# An antibody Fv against a phage helix-turn-helix protein

The target is a helix-turn-helix DNA binding domain protein from Caudoviricetes: MPMPTEPDDVQQSVDQFIDRCNRSALDHPDDIRFAEIPDVHVDGLHELAAKIYAMGWSDGALNVQNRVSRQRNRRRDREIAEQTEVTEAHRSLAEQGRTV

The starting Fv, with heavy (H:) and light (L:) chains each numbered sequentially: VH: QVQLQQSDAELVKPGASVKISCKASGYTFTLYVMHWAKQKPEQGLEWIGYIYPSDGDTKYNEKFKGKATLTADKSSSTAYMQLNSLTSEDSAVYFCKRNGFKHWGQGTTLTVSS VL: DIQMTQSPASLSVSVGETVTITCRASENINNKLAWYQQKQGKSPQLLVYAASNLEDGVPSRFSGSGSGTQYSLKINSLQSEDFGSYYCQHDNYSSLTFGGGTRLEIK

The two are predicted to dock like this:
Amino acid sequence: MPMPTEPDDVQQSVDQFIDRCNRSALDHPDDIRFAEIPDVHVDGLHELAAKIYAMGWSDGALNVQNRVSRQRNRRRDREIAEQTEVTEAHRSLAEQGRTV
Amino acid sequence: QVQLQQSDAELVKPGASVKISCKASGYTFTLYVMHWAKQKPEQGLEWIGYIYPSDGDTKYNEKFKGKATLTADKSSSTAYMQLNSLTSEDSAVYFCKRNGFKHWGQGTTLTVSS
Amino acid sequence: DIQMTQSPASLSVSVGETVTITCRASENINNKLAWYQQKQGKSPQLLVYAASNLEDGVPSRFSGSGSGTQYSLKINSLQSEDFGSYYCQHDNYSSLTFGGGTRLEIK
Repeated sequence: MPMPTEPDDVQQSVDQFIDRCNRSALDHPDDIRFAEIPDVHVDGLHELAAKIYAMGWSDGALNVQNRVSRQRNRRRDREIAEQTEVTEAHRSLAEQGRTV
Repeated sequence: QVQLQQSDAELVKPGASVKISCKASGYTFTLYVMHWAKQKPEQGLEWIGYIYPSDGDTKYNEKFKGKATLTADKSSSTAYMQLNSLTSEDSAVYFCKRNGFKHWGQGTTLTVSS
Repeated sequence: DIQMTQSPASLSVSVGETVTITCRASENINNKLAWYQQKQGKSPQLLVYAASNLEDGVPSRFSGSGSGTQYSLKINSLQSEDFGSYYCQHDNYSSLTFGGGTRLEIK
């Protein structure tokens, strides 16, 4: 399953972060602690955000897959245990020969 | 790559208004200020002002308050400068320039002649 | 407002000579200065940014130096294609200030 591309809400969050940084730089032009995000880094920030999103998406898919597998295994184990109880009950009744 | 494409040269009469455009491509238009500058023939460069397209905030050189009005259209990635009440002193080449050092428009020549 | 004083206003030199153009700022500008070359009828073209960093593609005969209030552009071994106008520019992010320019003519 191909990894998802950067969703619109993630893209918007990255742009909003850049906007806040660039707004702060404009408001504080003499303060070296406030600098714009140079445009050469914008694509890199979007690429990083897309990678982080894909990692989280992949981890989530694995967790769902593991949960489904565990649920399927527990159901199968219960079915085997129930059949074993029925078989043992039938054997116990036959051994006792009980006819009141 | 970053490109700034300005509108064509204008020949206008005194008293008129003109609106010069600067269409941006190759970067996120809304996130970086756009400066405008004036250069009279055989003279130096003079800063007019800027617009920050994200919120429309502007700042003007005092000399150009009332003369120039800066606007931006986010949907077309285009900055505009309107010049009012034109006189021969407004005849010049006008440049848009994105913040930073490198990217200038090609210039728009304005000639104000009776 | 910061003023930029650029000198000389014009200079006539021969191919092969070394040229130095200076800009003096009215206050410390912390290397926030660029040098541009402008050919007649064209937009300015970046040569040096942040006082001393040569823009990619600009010949190594160009160099920038300086700090504080004094900045220089040096052209070693001048070539015929180097004629034109040169400008320094201070960029305070929220405003721009240009030097008055230097016209470089080939003798």

Every structure and outcome here comes from a prediction model, and nothing has been measured in a lab.

## The heavy and light chain CDRs

Q: What does H:Y52H/H:N99H/L:Y93R do to the starting design?

A: Computed binding goes down sharply. In the original, H:Y52 hydrogen-bonds to the target's D19 and lies against R23 and L26 (unprefixed residues are always the target's). H:N99 and L:Y93 both hydrogen-bond to E36. The mutant has no reliable pose, so the mutations cannot be judged separately, and the starting design remains the incumbent.

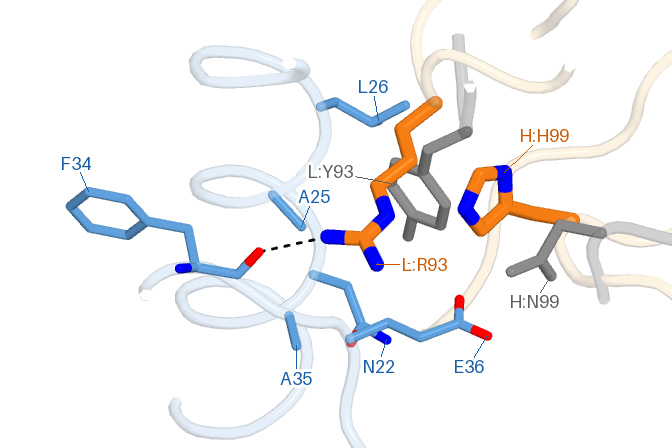
L:Y93R and H:N99H near L26 and E36, with old side chains in gray, new ones in orange and target residues in blue. Only one of the repeated predictions is pictured each time, with dashes for its possible hydrogen bonds; the text counts only contacts that most of the models share.

Q: How does H:L31H/H:F101N/L:N92Y fare?

A: It is predicted to strengthen binding, and all three mutations carry forward. In CDR-H1, histidine keeps the leucine's packing on I18 and backbone hydrogen bond to N22, while reaching D15 and V42 and hydrogen-bonding to D19. A polar ring plausibly suits this mix of acidic and greasy residues.

In CDR-L3, L:Y92 rests on P29 and D30 and hydrogen-bonds to D30, where asparagine only brushed past. H:101 makes no lasting contact either way. The credit cannot be divided.

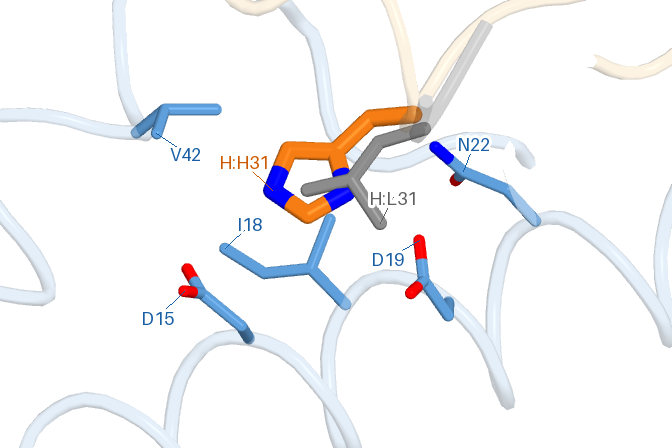
H:L31H among D15, I18, D19, N22 and V42.

Q: What happens with H:Y52F alone?

A: The mutant is much less likely to bind, by the model, which cannot place it with confidence. The incumbent's tyrosine, in CDR-H2, packs against R23 and L26 and hydrogen-bonds to the D19 backbone. Phenylalanine lacks only the hydroxyl, so that polar link to the helix appears to matter greatly.

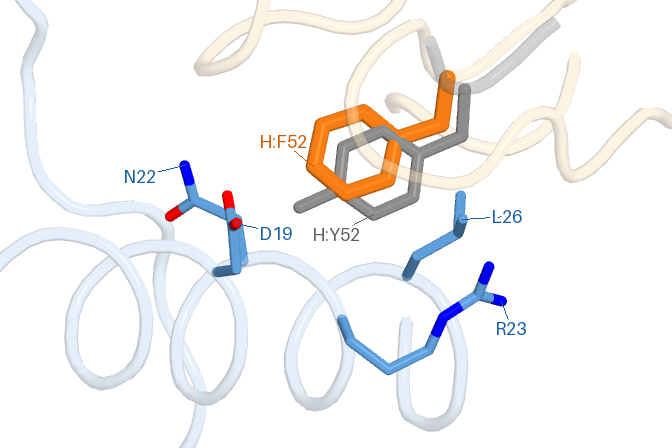
H:Y52F laid onto the earlier design's pose, beside D19, N22, R23 and L26.

## The acidic patch and the P29 loop

Q: What comes of H:Y32R/L:K32R?

A: This pair is predicted to weaken binding. H:Y32 packs on E36 and D39 and hydrogen-bonds to the backbone of I37 and D39. Arginine keeps the I37 bond but trades the rest for salt bridges to E36 and D39. L:R32 holds the P29 backbone as lysine did, while L:Y92 loses its bond to D30. Matching the patch's charge may not make up for the ring's fit, though neither mutation is isolated.

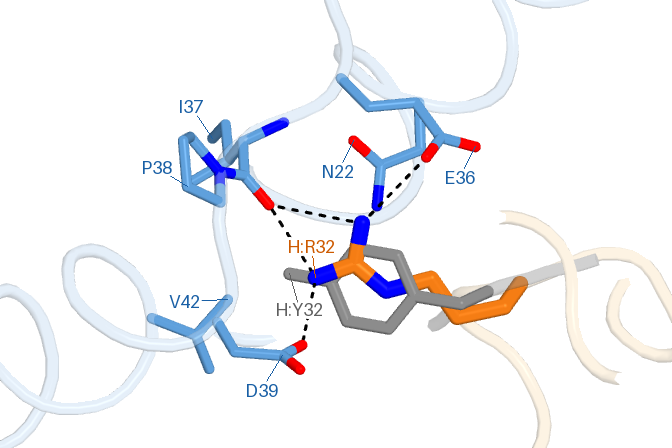
H:Y32R beside E36, I37, P38 and D39.

Q: And H:Y50D/L:Y92R?

A: Expect a far weaker binder, with no dependable pose. H:Y50 normally covers L26, and L:Y92 sits on P29 and D30. Arginine could in principle pair with D30, but both mutations put a charge where a ring meets a nonpolar side chain, which may be the cost.

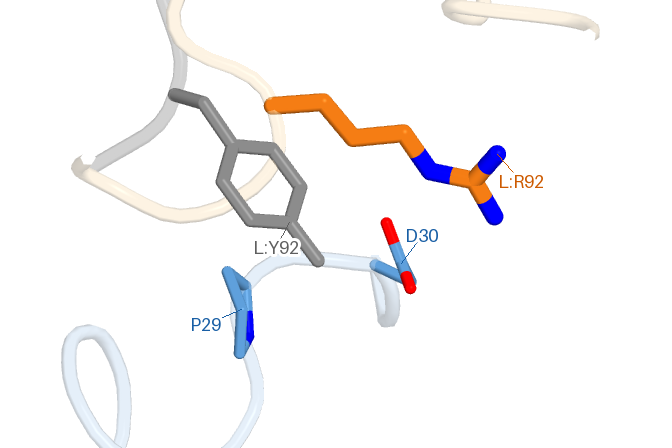
L:Y92R laid onto the earlier design's pose, next to P29 and D30.

Q: Where does H:Y52F/L:Y92N/L:Y93G land?

A: Computed binding falls steeply, and the model settles on no pose. The mutant gives up the H:Y52 hydroxyl at D19, the L:Y92 ring on P29 and D30, and the L:Y93 ring on A25 and E36. H:Y52F does comparable damage alone, so this says little about the light chain mutations.

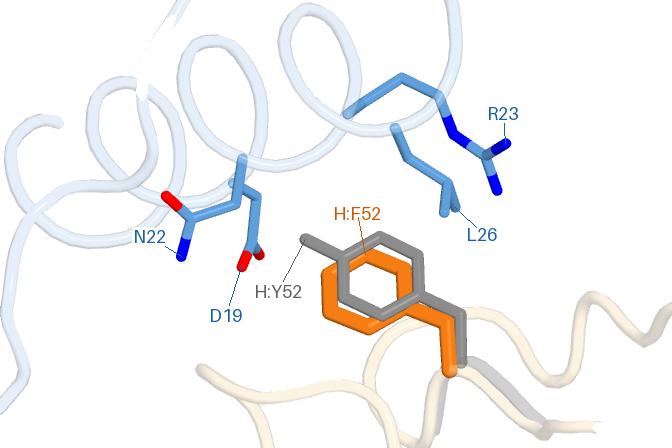
H:Y52F laid onto the earlier design's pose, with D19, R23 and L26 nearby.

Q: What is the effect of L:K32Y?

A: It is predicted to weaken binding greatly. The CDR-L1 lysine hydrogen-bonds to the backbone of P29, whereas the tyrosine version finds no convincing pose. A broad, rigid ring may fit poorly beside this loop, but there are no new contacts to confirm it.

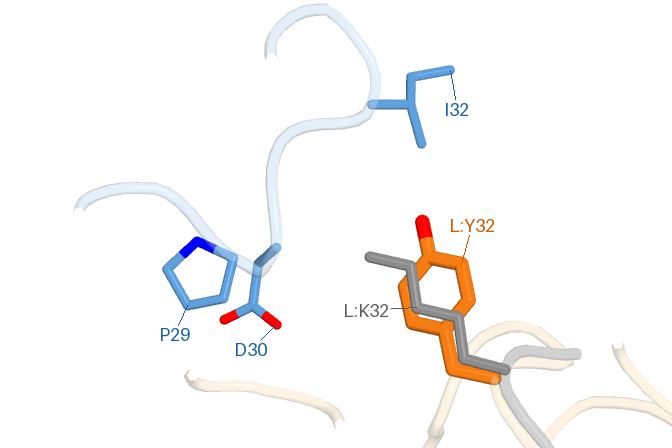
L:K32Y laid onto the earlier design's pose, near P29, D30 and I32.

## Around the target's L26

Q: How does the model rate H:Y50V/L:S94Q?

A: The mutant is far less likely to bind, by the model, and its placement is uncertain. Valine has less reach than the tyrosine that packs on L26. Glutamine adds bulk where L:S94 only grazes L26 and P29. Lost packing or crowding could be responsible.

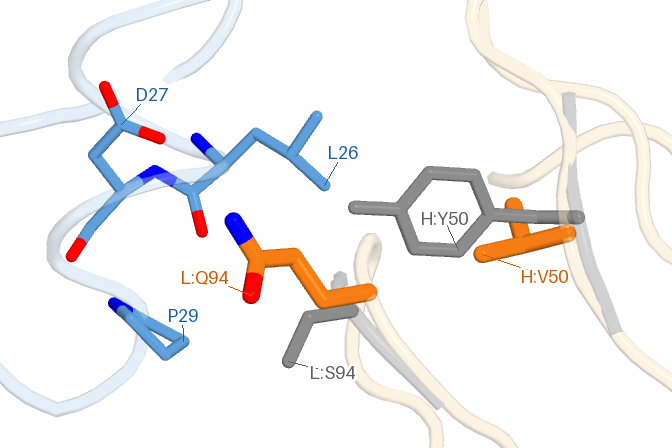
L:S94Q and H:Y50V laid onto the earlier design's pose, around L26, D27 and P29.

Q: What about H:Y50M/H:D57W?

A: Computed binding drops a long way, again without a trustworthy pose. Methionine could offer L26 a greasy surface in place of the ring, but tryptophan cannot reproduce the salt bridge between H:D57 and R23. That lost charge pair is a reasonable suspect, though it is not tested alone.

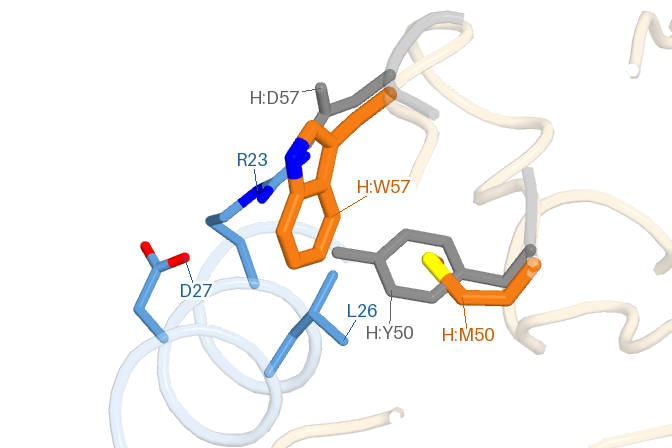
H:D57W and H:Y50M laid onto the earlier design's pose, by R23, L26 and D27.

Q: What follows from H:V33A/L:K32R?

A: This mutant is expected to be a stronger binder, and it becomes the incumbent. Alanine still touches L26, while arginine keeps the bond to the P29 backbone and now packs on that proline too.

Elsewhere, H:H31 gains a hydrogen bond to D15, and H:Y52 switches from the backbone of D19 to its side chain. The H:D55 salt bridge to R23 and the L:Y92 bond to D30 disappear. A smaller H:33 may let the helix settle differently, but either mutation could be behind the gain.

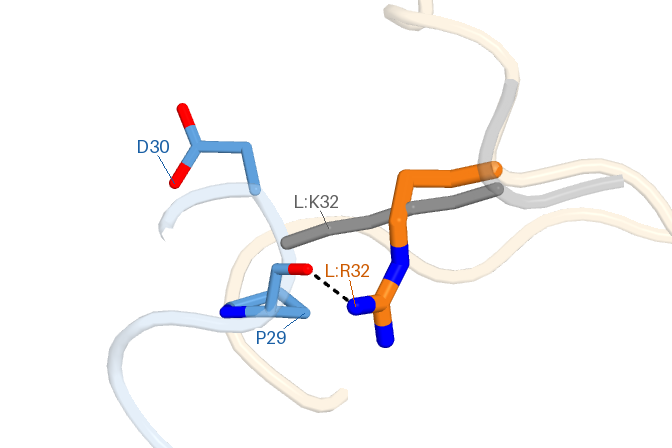
L:K32R beside P29 and D30, with the old binder laid onto the new pose.

## CDR-H1 and its neighbours

Q: What does H:T30K change?

A: Computed binding goes up, and the lysine joins the incumbent. Threonine makes only glancing contact with D19. Lysine is long enough to form a salt bridge with D15, a turn earlier on the helix, and H:Y32 also picks up packing on V42. The likely benefit is a positive charge that reaches an acidic surface without displacing an established contact.

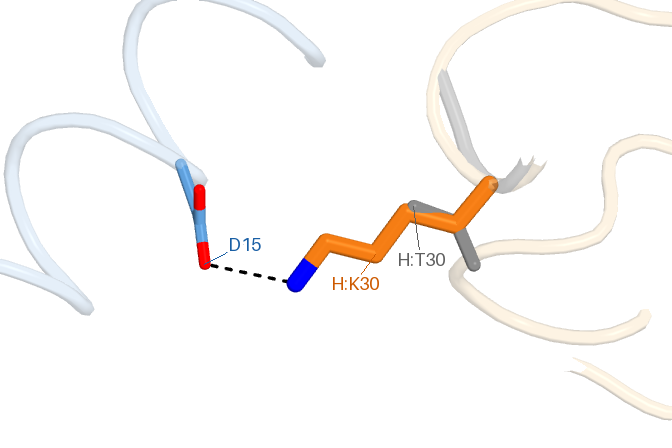
H:T30K and the target's D15.

Q: How does H:Y32F/H:N99D/L:R32K compare?

A: It is expected to be a much weaker binder. H:F32 still packs on E36 and D39, but loses V42 and the hydrogen bonds to the I37 and D39 backbone. In CDR-H3, H:D99 puts a negative charge beside E36, where asparagine made a hydrogen bond, and H:R98 loses its salt bridge to D39.

L:K32 keeps the P29 backbone bond, and H:T28 gains bonds to D39. The missing hydroxyl and the charge repulsion are both plausible causes.

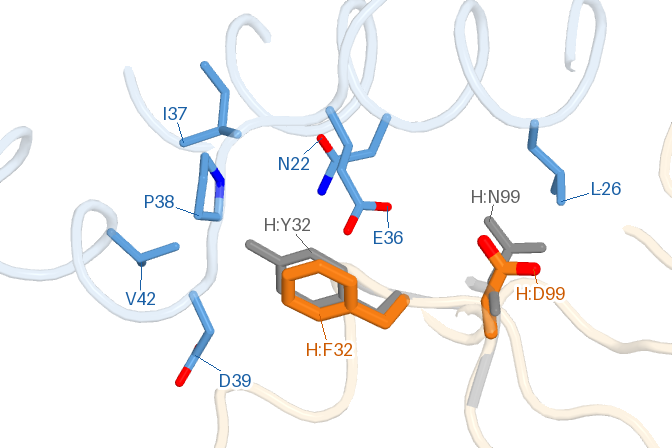
H:Y32F and H:N99D near E36, I37, D39 and V42.

Q: What is the result of H:A33L?

A: The model finds this mutant much less likely to bind. Leucine touches L26 just as alanine does, but H:Y50 loses its own packing there, and new contacts between L:Y92 and D30 do not compensate. The larger side chain seems to crowd the site, in keeping with the earlier predicted gain when valine gave way to alanine.

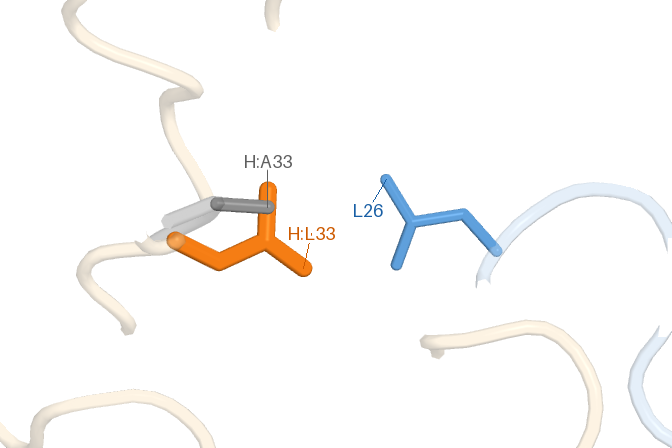
H:A33L against the target's L26.

Q: What does H:Y50G do?

A: It is predicted to weaken binding. In the incumbent, the tyrosine packs on L26 and hydrogen-bonds to R23, while glycine makes no consistent contact. L:Y92 and L:Y93 gain packing on P29 and D27. The ring appears useful, yet a pose survives without it, so the larger losses in earlier H:50 mutants may reflect their companion mutations or ill-fitting replacements.

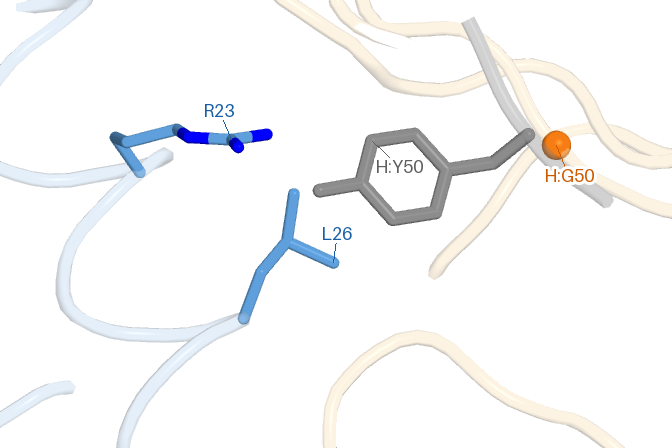
H:Y50G beside R23 and L26.

Q: How about H:H31N?

A: Computed binding goes down by a wide margin. Asparagine preserves the packing on I18, the hydrogen bond to D19 and the backbone bond to N22. It loses both the hydrogen bond and the packing that histidine offers D15. Polarity alone seems insufficient: the ring probably matters because it spans D15 and D19, which leucine does not do either.

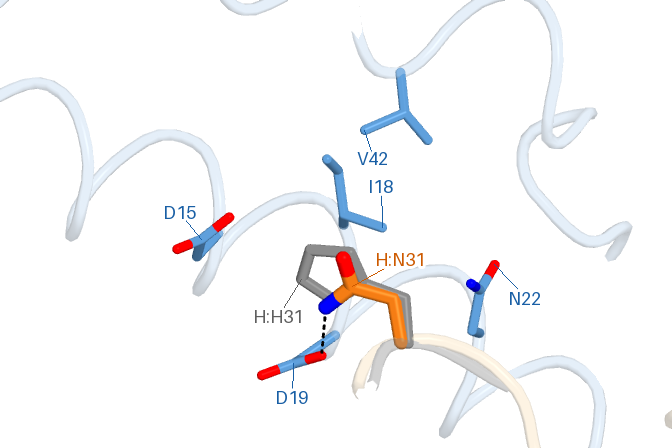
H:H31N with D15, I18, D19 and N22.

## The helix face and the flanking loops

Q: What becomes of H:Y52F/H:S54G/L:Y93M?

A: A large loss of binding is predicted. Phenylalanine packs on D19 and N22 as tyrosine does, but neither it nor H:G54 keeps a hydrogen bond to D19. L:93 is only marginally in contact before and after. The pattern again points to the hydroxyls around D19, although H:S54 is not tested alone.

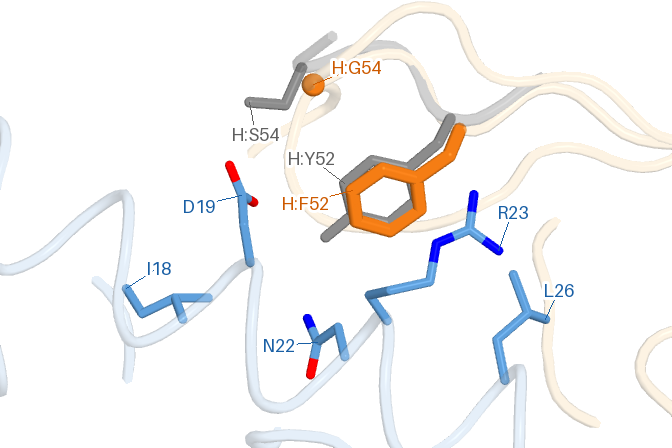
H:Y52F and H:S54G near D19, N22 and R23.

Q: And what of H:Y32H/H:Y52F?

A: This mutant is expected to be a far weaker binder. H:H32 hydrogen-bonds to E36 and D39 but gives up the tyrosine's packing and backbone bonds, and H:Y27 slips off D39. H:F52 adds packing on R23 while losing the bond to D19. Because H:Y52F is so costly alone, the histidine's share is unclear.

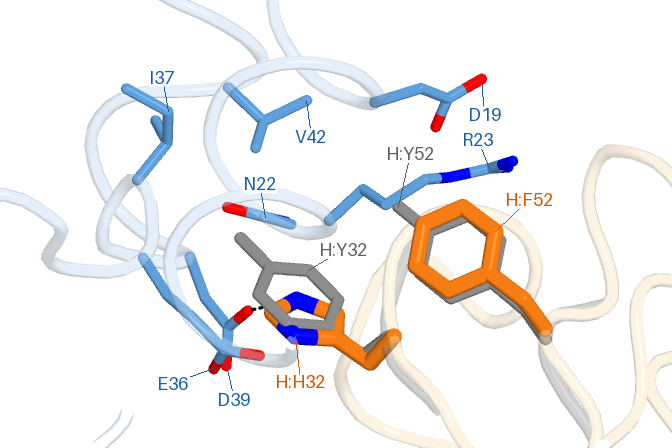
H:Y32H and H:Y52F with D19, R23, E36 and D39.

Q: What does L:R32N do?

A: Computed binding stays about level, and the incumbent keeps its arginine. Asparagine still touches D30 but loses the packing and backbone bond at P29, and H:Y32 comes off V42. Neither the positive charge nor the P29 bond therefore looks essential, which suggests that tyrosine's trouble at L:32 is its shape.

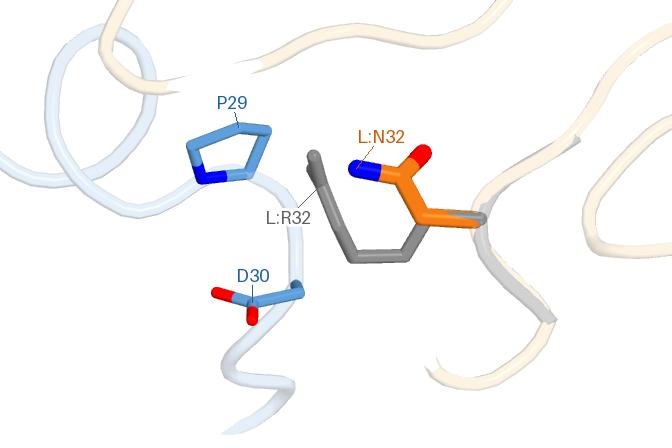
L:R32N next to P29 and D30.

## The whole interface

The best design carries H:T30K/H:L31H/H:V33A/H:F101N/L:K32R/L:N92Y: VH: QVQLQQSDAELVKPGASVKISCKASGYTFKHYAMHWAKQKPEQGLEWIGYIYPSDGDTKYNEKFKGKATLTADKSSSTAYMQLNSLTSEDSAVYFCKRNGNKHWGQGTTLTVSS VL: DIQMTQSPASLSVSVGETVTITCRASENINNRLAWYQQKQGKSPQLLVYAASNLEDGVPSRFSGSGSGTQYSLKINSLQSEDFGSYYCQHDYYSSLTFGGGTRLEIK

It is predicted to bind far more strongly than the start, with moderate confidence in the modelled interface. Of its mutations, only H:T30K shows a gain when introduced alone.

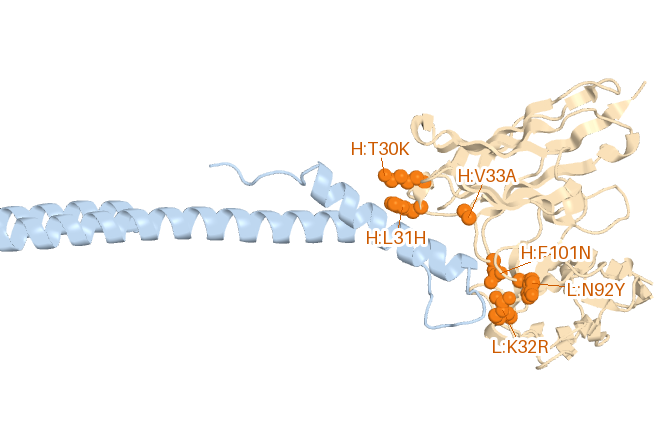
The final complex, with the target in pale blue, the binder in pale orange and side chains that differ from the start as orange spheres.

## What this target wants from a binder

The predictions favor an interface led by the heavy chain. On the helix bearing D15 and D19, they favor hydrogen-bond donors with reach: lysine at H:30, histidine at H:31 and tyrosine at H:52, supported by H:S54. Around L26, they favor a small residue at H:33 beside tyrosine at H:50, with H:D57 paired to R23.

The patch from E36 to V42 appears to suit tyrosine at H:32, which both packs and bonds to the backbone, alongside H:R98 at D39 and a neutral H:N99 at E36. Evidence for these comes only from combined mutations or modelled contacts. At the P29 loop, L:32 accepts arginine or asparagine about equally.

The predictions argue most clearly against removing the H:Y52 hydroxyl, shrinking H:31 to asparagine, stripping the H:Y50 ring, enlarging H:33 to leucine or putting tyrosine at L:32. With less certainty, they also discourage a negative charge beside E36.